# Side-chain swaps in a nanobody against ribosomal protein S17

The target is ribosomal protein S17 from Pseudogymnoascus: MSAPQSRVINAVVLTAGLMQKTVKVRIGGQKWNKHVRKYFNYPQTVLVHDPRSSLRAGDIIEISSGWRVSKSVRHVVSRIIAPFGEPIEARPSVMTEVERLEERRLKKEAKQLRRAKIGTEEKIEENA

The starting nanobody, numbered sequentially along its chain: EVQLVESGGGLVQAGGSLRLSCVASGITLDYFVQAWYRQPPGNERDWVATILGDRTGYADSVKGRFTVSRDNAKNTLYLQMNSLEPEDTATYYCWDFSYNIWGQGTLVTVSS

In silico complex, binder last:
């Protein structure tokens, strides 16, 4: 059984640690120029979610598209291909898709519980 | 026609040195990311060294013994390997990030 076709993209971490749980990466690529009939580098820069702060500047990583965290962050790290400097075993592990989905579920449950608490506190306050 | 070609592998005794070369053709190695990987016999491909602009990074197992460099005039990436150990035996591959291409590999065998 193969995984569904995902948009897995190779990237290099440009900066880490400037934003909480977010890194800036460069995505490599080539663009055909029909006038010169050559491929040219066409680098792009995107923000990538790094939920356990596993990434360091210079890392070669895979990222997945379609994981929206905010208006500006639409990608998430899926794995480290080549760690730059610090070895993988010395770092927080990269959060798997299953773990990310579970984190989202738990955050949703906590939000629902908080709404229930606010509703209860409002009723107590009104009766007082 | 775009390719990376590694050379300089061979048989060497422990404690010896080798210099691997990776010559690019059909492209120019840019001032960004190139890397060396190695695949020991029967094992997965492991990261060895990365050059990112002027910065370099190394796997712990090779730090202090290996040096990656780039000569843009010769369009060549190098890996200087000193104090070689039997555990360094592997096929060594170069990789260019921007074009996402790999070389065919060069075999390094380190005998005890």
């Amino acid at each position: 059984m193969s995984a569904p076709q995902s948009r897995v993209i190779n990237a290099v971490v440009l900066t880490a640690g400037l934003m909480q749980k977010t890194v800036k990466v460069r995505i490599g690529g080539q663009k055909w120029n029909k006038h010169v009939r050559k491929y040219f580098n066409y680098p792009q820069t995107v923000l990538v979610h790094d939920p356990r702060s596993s990434l360091r500047a210079g890392d070669i990583i895979e990222i997945s598209s379609g994981w929206r965290v905010s208006k500006s962050v639409r990608h998430v790290v899926s794995r480290i291909i080549a760690p730059f400097g610090e070895p993988i075993e010395a770092r927080p592990s990269v959060m798997t898709e299953v773990e990310r989905l579970e984190e989202r579920r738990l955050k949703k449950e906590a939000k629902q519980l908080r709404r229930a608490k606010i509703g209860t506190e409002e009723k107590i306050e009104e009766n007082a | 026609e775009v390719q990376l070609v590694e050379s300089g592998g061979g048989l060497v005794q422990a404690g010896g040195s080798l210099r691997l070369s990776c010559v690019a053709s059909g492209i120019t190695l840019d001032y960004f990311v190139q890397a060396w990987y190695r695949q020991p016999p029967g094992n997965e491909r492991d990261w060895v060294a990365t050059i990112l602009g002027d910065r370099t990074g190394y796997a712990d197992s090779v730090k202090g013994r290996f040096t990656v460099s780039r000569d843009n005039a010769k369009n060549t990436l190098y890996l200087q390997m000193n104090s070689l150990e039997p555990e360094d035996t592997a096929t060594y591959y170069c990789w260019d990030f921007s074009y996402n291409i790999w070389g065919q590999g060069t075999l390094v065998t380190v005998s005890s």

Nothing here is tested at the bench: all structures and binding effects are computed predictions.

## Mutant 1: F32L and N100I

F32L with N100I leaves the binder's predicted hold looser than the parent's. In the parent, CDR1's Phe32 rests against the target's Val12, Leu14 and Arg26, while CDR3's Asn100 only grazes target Asn10. Leucine may cover that patch less well than a ring, but the mutant cannot be placed reliably, so its contacts are unknown.

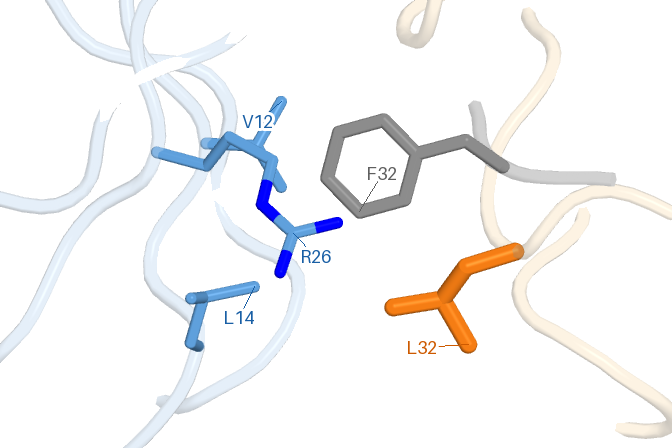
F32L near Val12, Leu14 and Arg26, with the old side chain gray, the new one orange and target residues blue. Here and below, any dashes link polar atoms that lie close in one sampled model; the description keeps to bonds found in a majority of the models.

## Mutant 2: Y99F and N100E

Here's what Y99F and N100E do in CDR3: they keep predicted affinity about unchanged. Phe99 retains tyrosine's contacts with target Gln30 and Asn41 and adds a backbone hydrogen bond to Gln30, so the hydroxyl seems dispensable. Glu100 just brushes target Asn10 and Gly28. The parent stays.

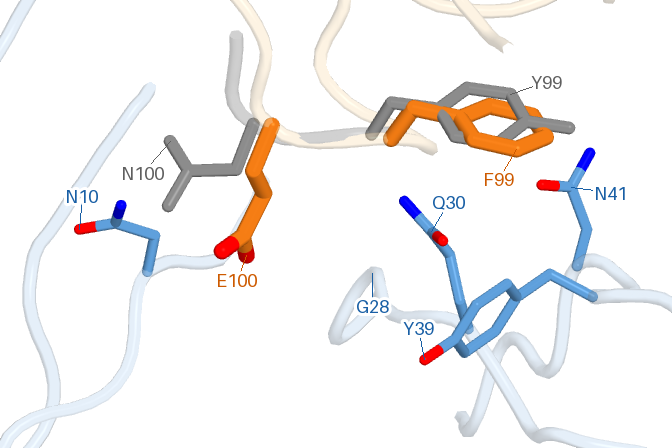
Y99F and N100E with target Asn10, Gly28, Gln30, Tyr39 and Asn41.

## Mutant 3: A35R and Y99H

The predicted effect of A35R and Y99H on binding is a reduction. CDR1's Ala35 sits just within reach of target Ile60, probably an awkward place for a long, charged arginine. Histidine also offers target Gln30 and Asn41 a smaller, more polar ring. No dependable pose emerges to test either idea.

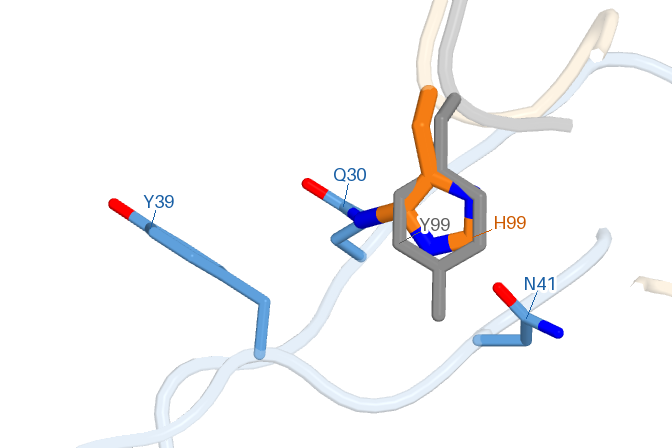
Y99H beside target Gln30, Tyr39 and Asn41.

## Mutant 4: A35Y and Y99S

With A35Y and Y99S in place, modelled binding falls, and the docking is uncertain. Tyrosine may crowd the space by target Ile60, while serine removes the ring that lay against target Gln30 and Asn41. Either could be responsible.

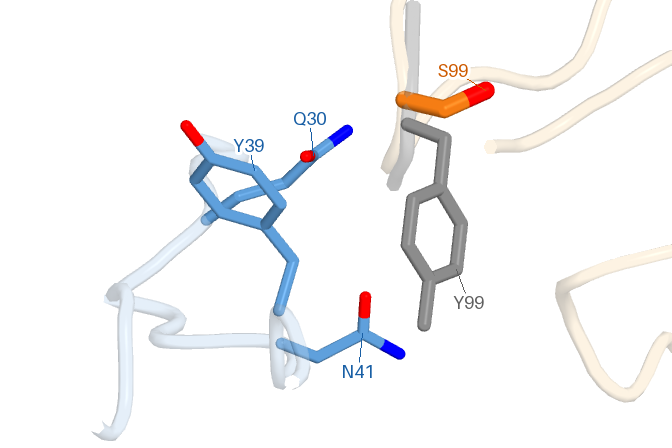
Y99S, laid onto the parent's pose, near target Gln30, Tyr39 and Asn41.

## Mutant 5: W95V and F97Q

W95V and F97Q loosen the predicted grip. The parent's Trp95 leans on target Ile60, and its Phe97 spans target Asn10, Ala11, Val12, Ile27 and Gly28. Removing both CDR3 rings plausibly strips too much cover from this largely nonpolar surface, though the mutant's position is unresolved.

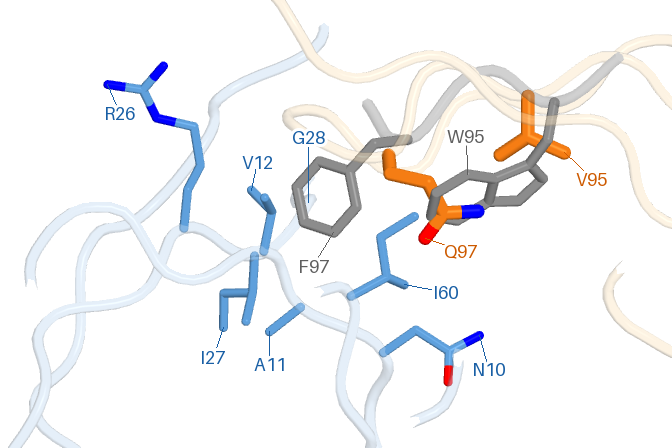
W95V and F97Q with target Asn10, Ala11, Val12, Arg26, Ile27, Gly28 and Ile60.

## Mutant 6: A35K and G57D

A35K and G57D lower the computed affinity, leaving no trustworthy pose. Each puts a charge where a tiny residue skimmed a hydrophobic one: Ala35 by target Ile60, and CDR2's Gly57 by target Phe84. Shedding water from those charges could be costly. Arginine, tyrosine and lysine at 35 all accompany losses, hinting at limited room.

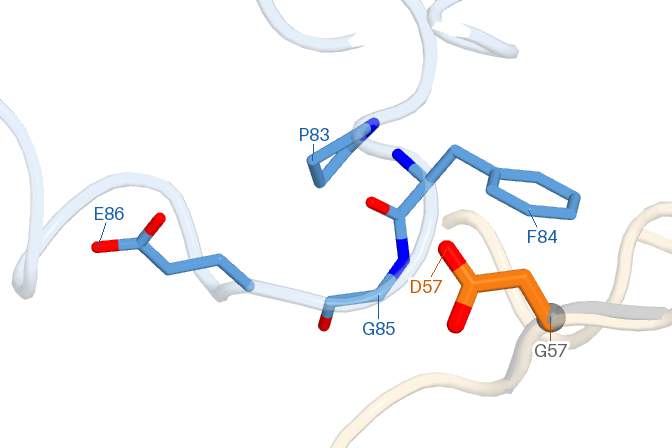
G57D, laid onto the parent's pose, beside target Pro83, Phe84, Gly85 and Glu86.

## Mutant 7: F32Y and Y99I

The predicted effect of F32Y and Y99I is roughly neutral, so the parent stays. Tyr32 keeps target Arg26 but loses Val12 and Leu14. Ile99 gives up target Asn41, yet still touches Gln30 and gains a backbone hydrogen bond to it. New contacts may compensate: binder Ile27 meets target Gln30 and Tyr39, and binder Ser98 hydrogen-bonds to Asn41.

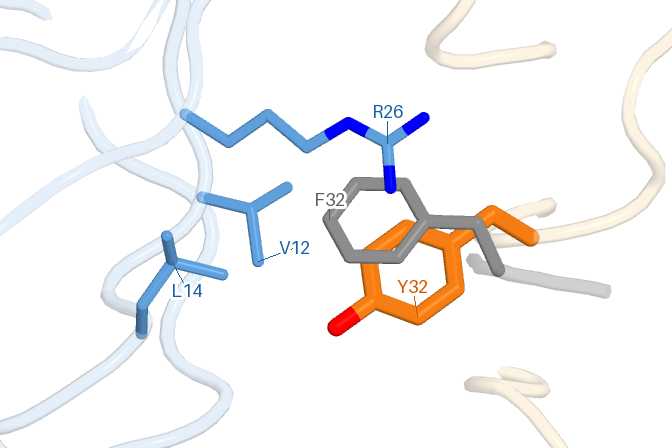
F32Y beside target Val12, Leu14 and Arg26.

## Mutant 8: L52W and Y99K

With L52W and Y99K, predicted binding drops. CDR2's Leu52 lies against target Gly58, where tryptophan may not fit, and lysine replaces the ring at 99 with a flexible, charged chain. Without a credible pose, both explanations remain guesses.

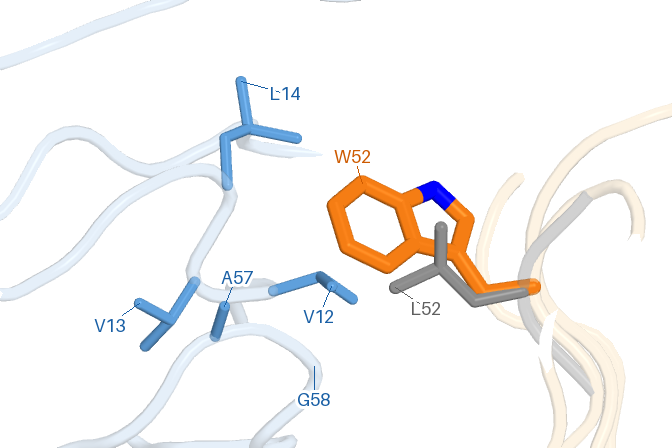
L52W, laid onto the parent's pose, near target Val12, Val13, Leu14, Ala57 and Gly58.

## Mutant 9: F97H and Y99F

F97H and Y99F tighten the predicted hold, and this mutant becomes the parent. His97 gives up target Asn10 and Gly28 but keeps Ala11, Val12 and Ile27, and its polar ring hydrogen-bonds to the backbone of target Arg26. Phe99 extends from target Gln30 and Asn41 to Tyr39 and Phe40, with a backbone hydrogen bond to Gln30. Between them, binder Ser98 pairs backbone to backbone with target Gly29.

Y99F was part of a neutral pair in mutant 2, so histidine may help seat the loop, but neither swap is tested alone.

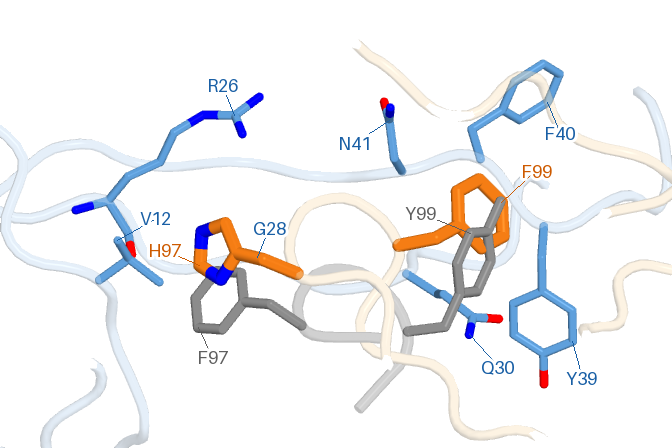
F97H and Y99F with target Val12, Arg26, Gly28, Gln30, Tyr39, Phe40 and Asn41.

## Mutant 10: G57M and N100Y

G57M and N100Y cut predicted affinity sharply, and no clear binding arrangement survives. In the parent, Gly57 skims target Phe84, and Asn100 skims target Gly28, Gly29 and Gln30. Such light contact need not mean spare room: either larger side chain could push its loop away.

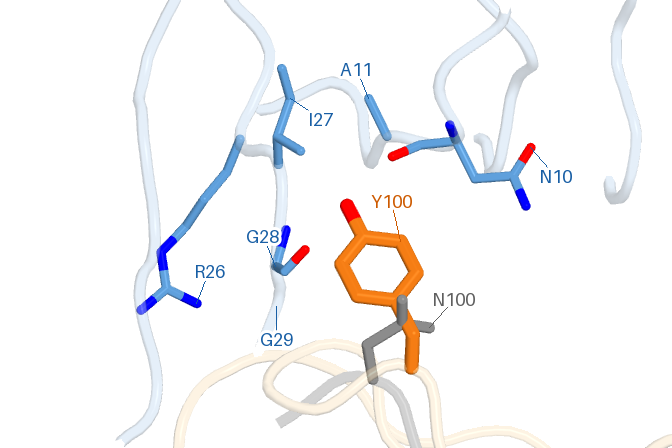
N100Y, laid onto the parent's pose, near target Asn10, Ala11 and Arg26 through Gly29.

## Mutant 11: F32L and I101A

The computed effect of F32L and I101A is a large reduction, with no reliable pose. CDR3's Ile101 only grazes target Gln30, whereas Phe32 covers target Val12, Leu14 and Arg26. A second loss involving F32L casts suspicion on removing that ring, although Ile101 could also support its own loop.

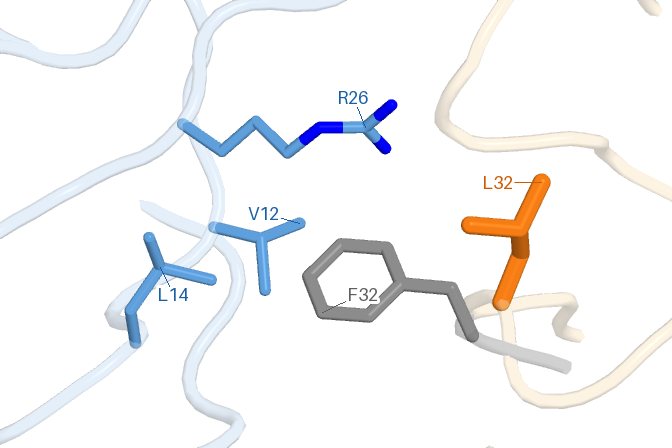
F32L, laid onto the parent's pose, beside target Val12, Leu14 and Arg26.

## Mutant 12: R55L and G57S

With R55L and G57S in CDR2, predicted binding rises, and both swaps carry forward. Leu55 touches target Phe84 just as arginine did. The visible change is at 57: where glycine hardly made contact, serine rests on Phe84 and hydrogen-bonds to the backbone of target Pro83 and Gly85. A small hydroxyl seems well suited to this loop's exposed backbone.

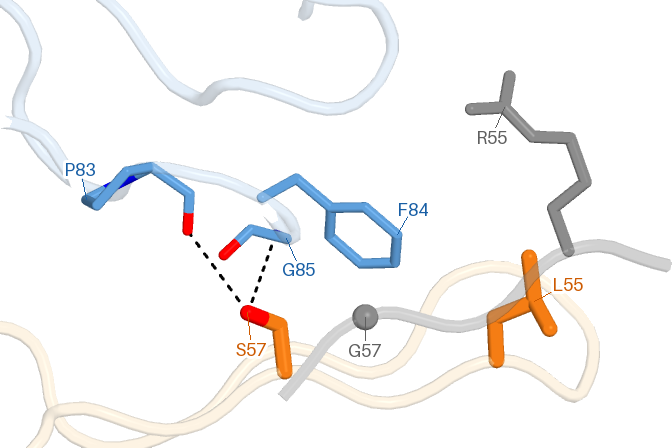
R55L and G57S with target Pro83, Phe84 and Gly85.

## Mutant 13: L55V and S57G

L55V and S57G leave the predicted hold much looser. Val55 still reaches target Phe84, but Gly57 loses serine's hydrogen bonds and keeps no stable contact. Binder Thr50 also leaves Phe84 and binder Phe32 leaves target Arg26, while binder Leu52 gains target Gly58. This supports serine as an anchor, though valine may share the blame.

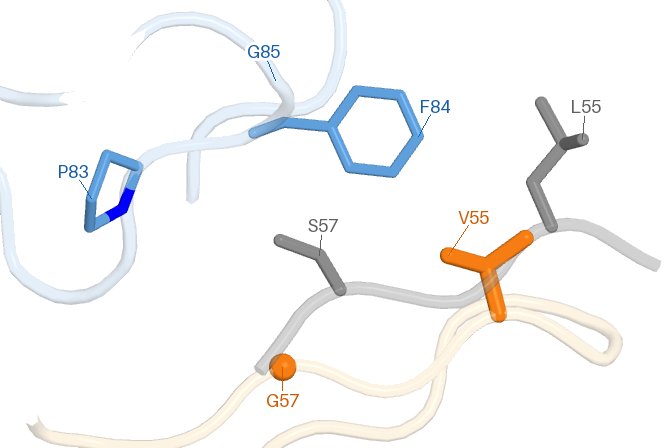
L55V and S57G with target Pro83, Phe84 and Gly85.

## Mutant 14: S57N and F99I

S57N and F99I lower modelled affinity steeply, and the binder cannot be positioned with confidence. Asparagine may be too long to reproduce serine's bonds to target Pro83 and Gly85. Isoleucine, tolerated in mutant 7, now replaces a ring that also reaches target Tyr39 and Phe40, so there may be more to lose.

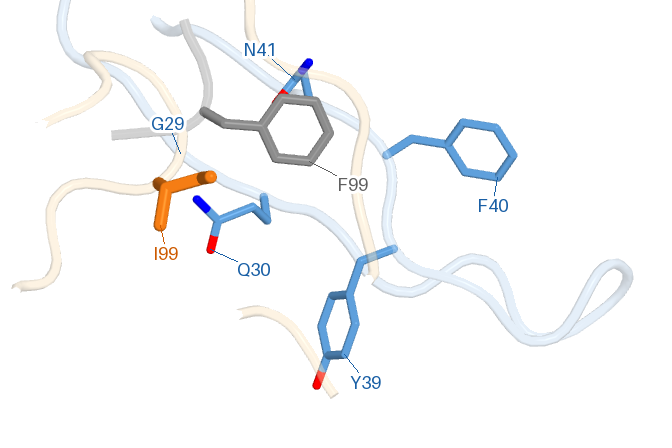
F99I beside target Gly29, Gln30, Tyr39, Phe40 and Asn41.

## Mutant 15: A35G and F99L

The predicted effect of A35G and F99L is a severe reduction. Gly35 loses alanine's faint touch on target Ile60. Leu99 keeps the backbone hydrogen bond to target Gln30 but not the ring's packing against Gln30, Tyr39, Phe40 and Asn41, so that bond alone seems insufficient.

Elsewhere, binder Ser57 loses its bond to target Pro83, and binder Ser98 its bond to target Arg26. New contacts from binder Val2 to target Tyr39 and binder Val33 to target Ile60 apparently cannot compensate.

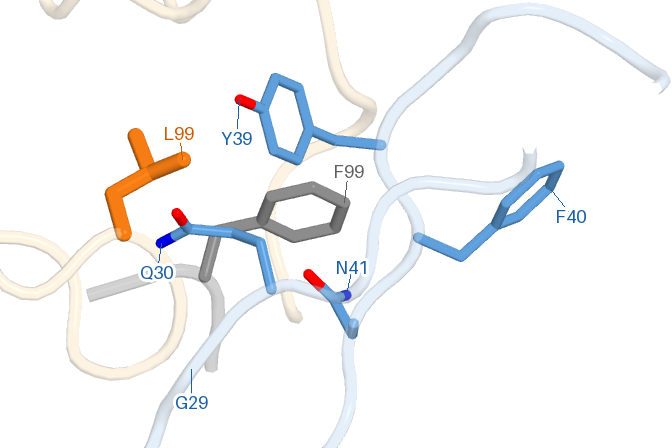
F99L beside target Gly29, Gln30, Tyr39, Phe40 and Asn41.

## Mutant 16: L55R and N100E

With L55R and N100E, predicted binding rises, making this the new parent. The restored Arg55 touches target Phe84 as leucine did, and Glu100 touches target Gly28 as asparagine did. These contacts do not explain the gain. Since N100E was in a neutral pair earlier, any benefit from it may depend on the surrounding residues.

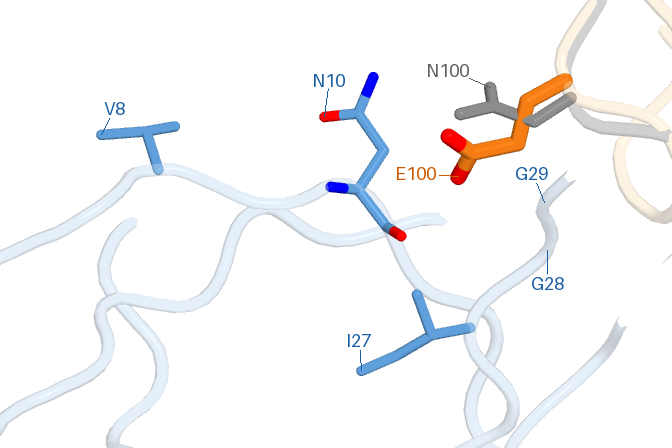
N100E near target Val8, Asn10, Ile27, Gly28 and Gly29.

## Mutant 17: S57L and F99D

S57L and F99D leave the predicted grip far weaker, with no convincing pose. Leucine has no hydroxyl for the backbone of target Pro83 and Gly85, and aspartate puts a short, charged group where a ring met target Tyr39 and Phe40. Both sites probably suffer, and the parent stays.

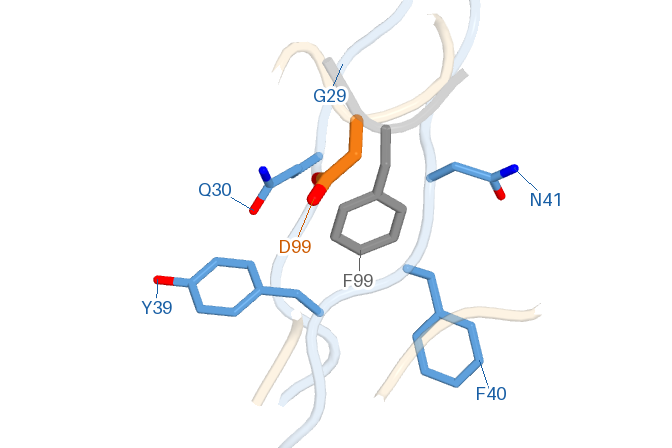
F99D, laid onto the parent's pose, near target Gly29, Gln30, Tyr39, Phe40 and Asn41.

## What this target wants from a binder

The best design is mutant 16, which differs from the start by G57S, F97H, Y99F and N100E: EVQLVESGGGLVQAGGSLRLSCVASGITLDYFVQAWYRQPPGNERDWVATILGDRTSYADSVKGRFTVSRDNAKNTLYLQMNSLEPEDTATYYCWDHSFEIWGQGTLVTVSS

It is predicted to bind far better than the starting nanobody, with moderate confidence in the modelled interface.

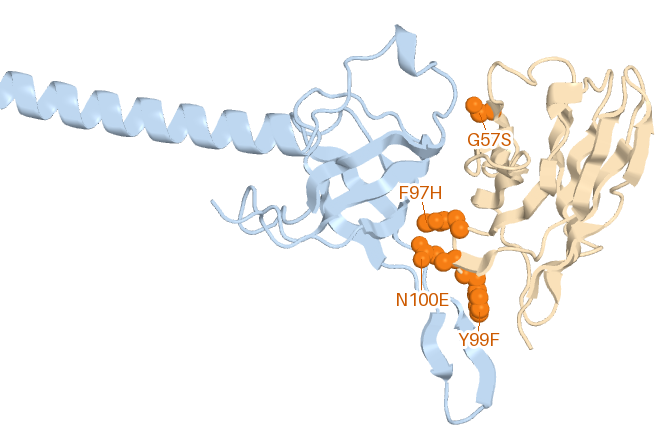
The whole final complex, with the target pale blue, the binder pale orange and side chains that differ from the start as orange spheres.

The predictions favor rings across the target's strands. Binder Phe32 covers Val12, Leu14 and Arg26, and Trp95 covers Ile60. At 97, histidine combines packing with a bond to the target's Arg26 backbone. At 99, phenylalanine reaches Gln30, Tyr39, Phe40 and Asn41, while neighboring Ser98 bonds to Arg26 and Gly29.

Around target Phe84, they favor a small hydrogen-bonding residue at binder position 57, specifically serine, with Thr50, Leu52 and Arg55 nearby. The binder's framework Tyr37 and Trp47, never varied, cover target Ile81 to Pro83. Framework Asp60 sits near the like-charged target Glu89, a possible liability that remains untested.

The predictions disfavor replacing Ala35, placing anything larger than serine at 57, leucine at 32, tryptophan at 52, tyrosine at 100, and small or charged residues at 99. Because every mutant carries a pair of swaps, each of these preferences is an inference.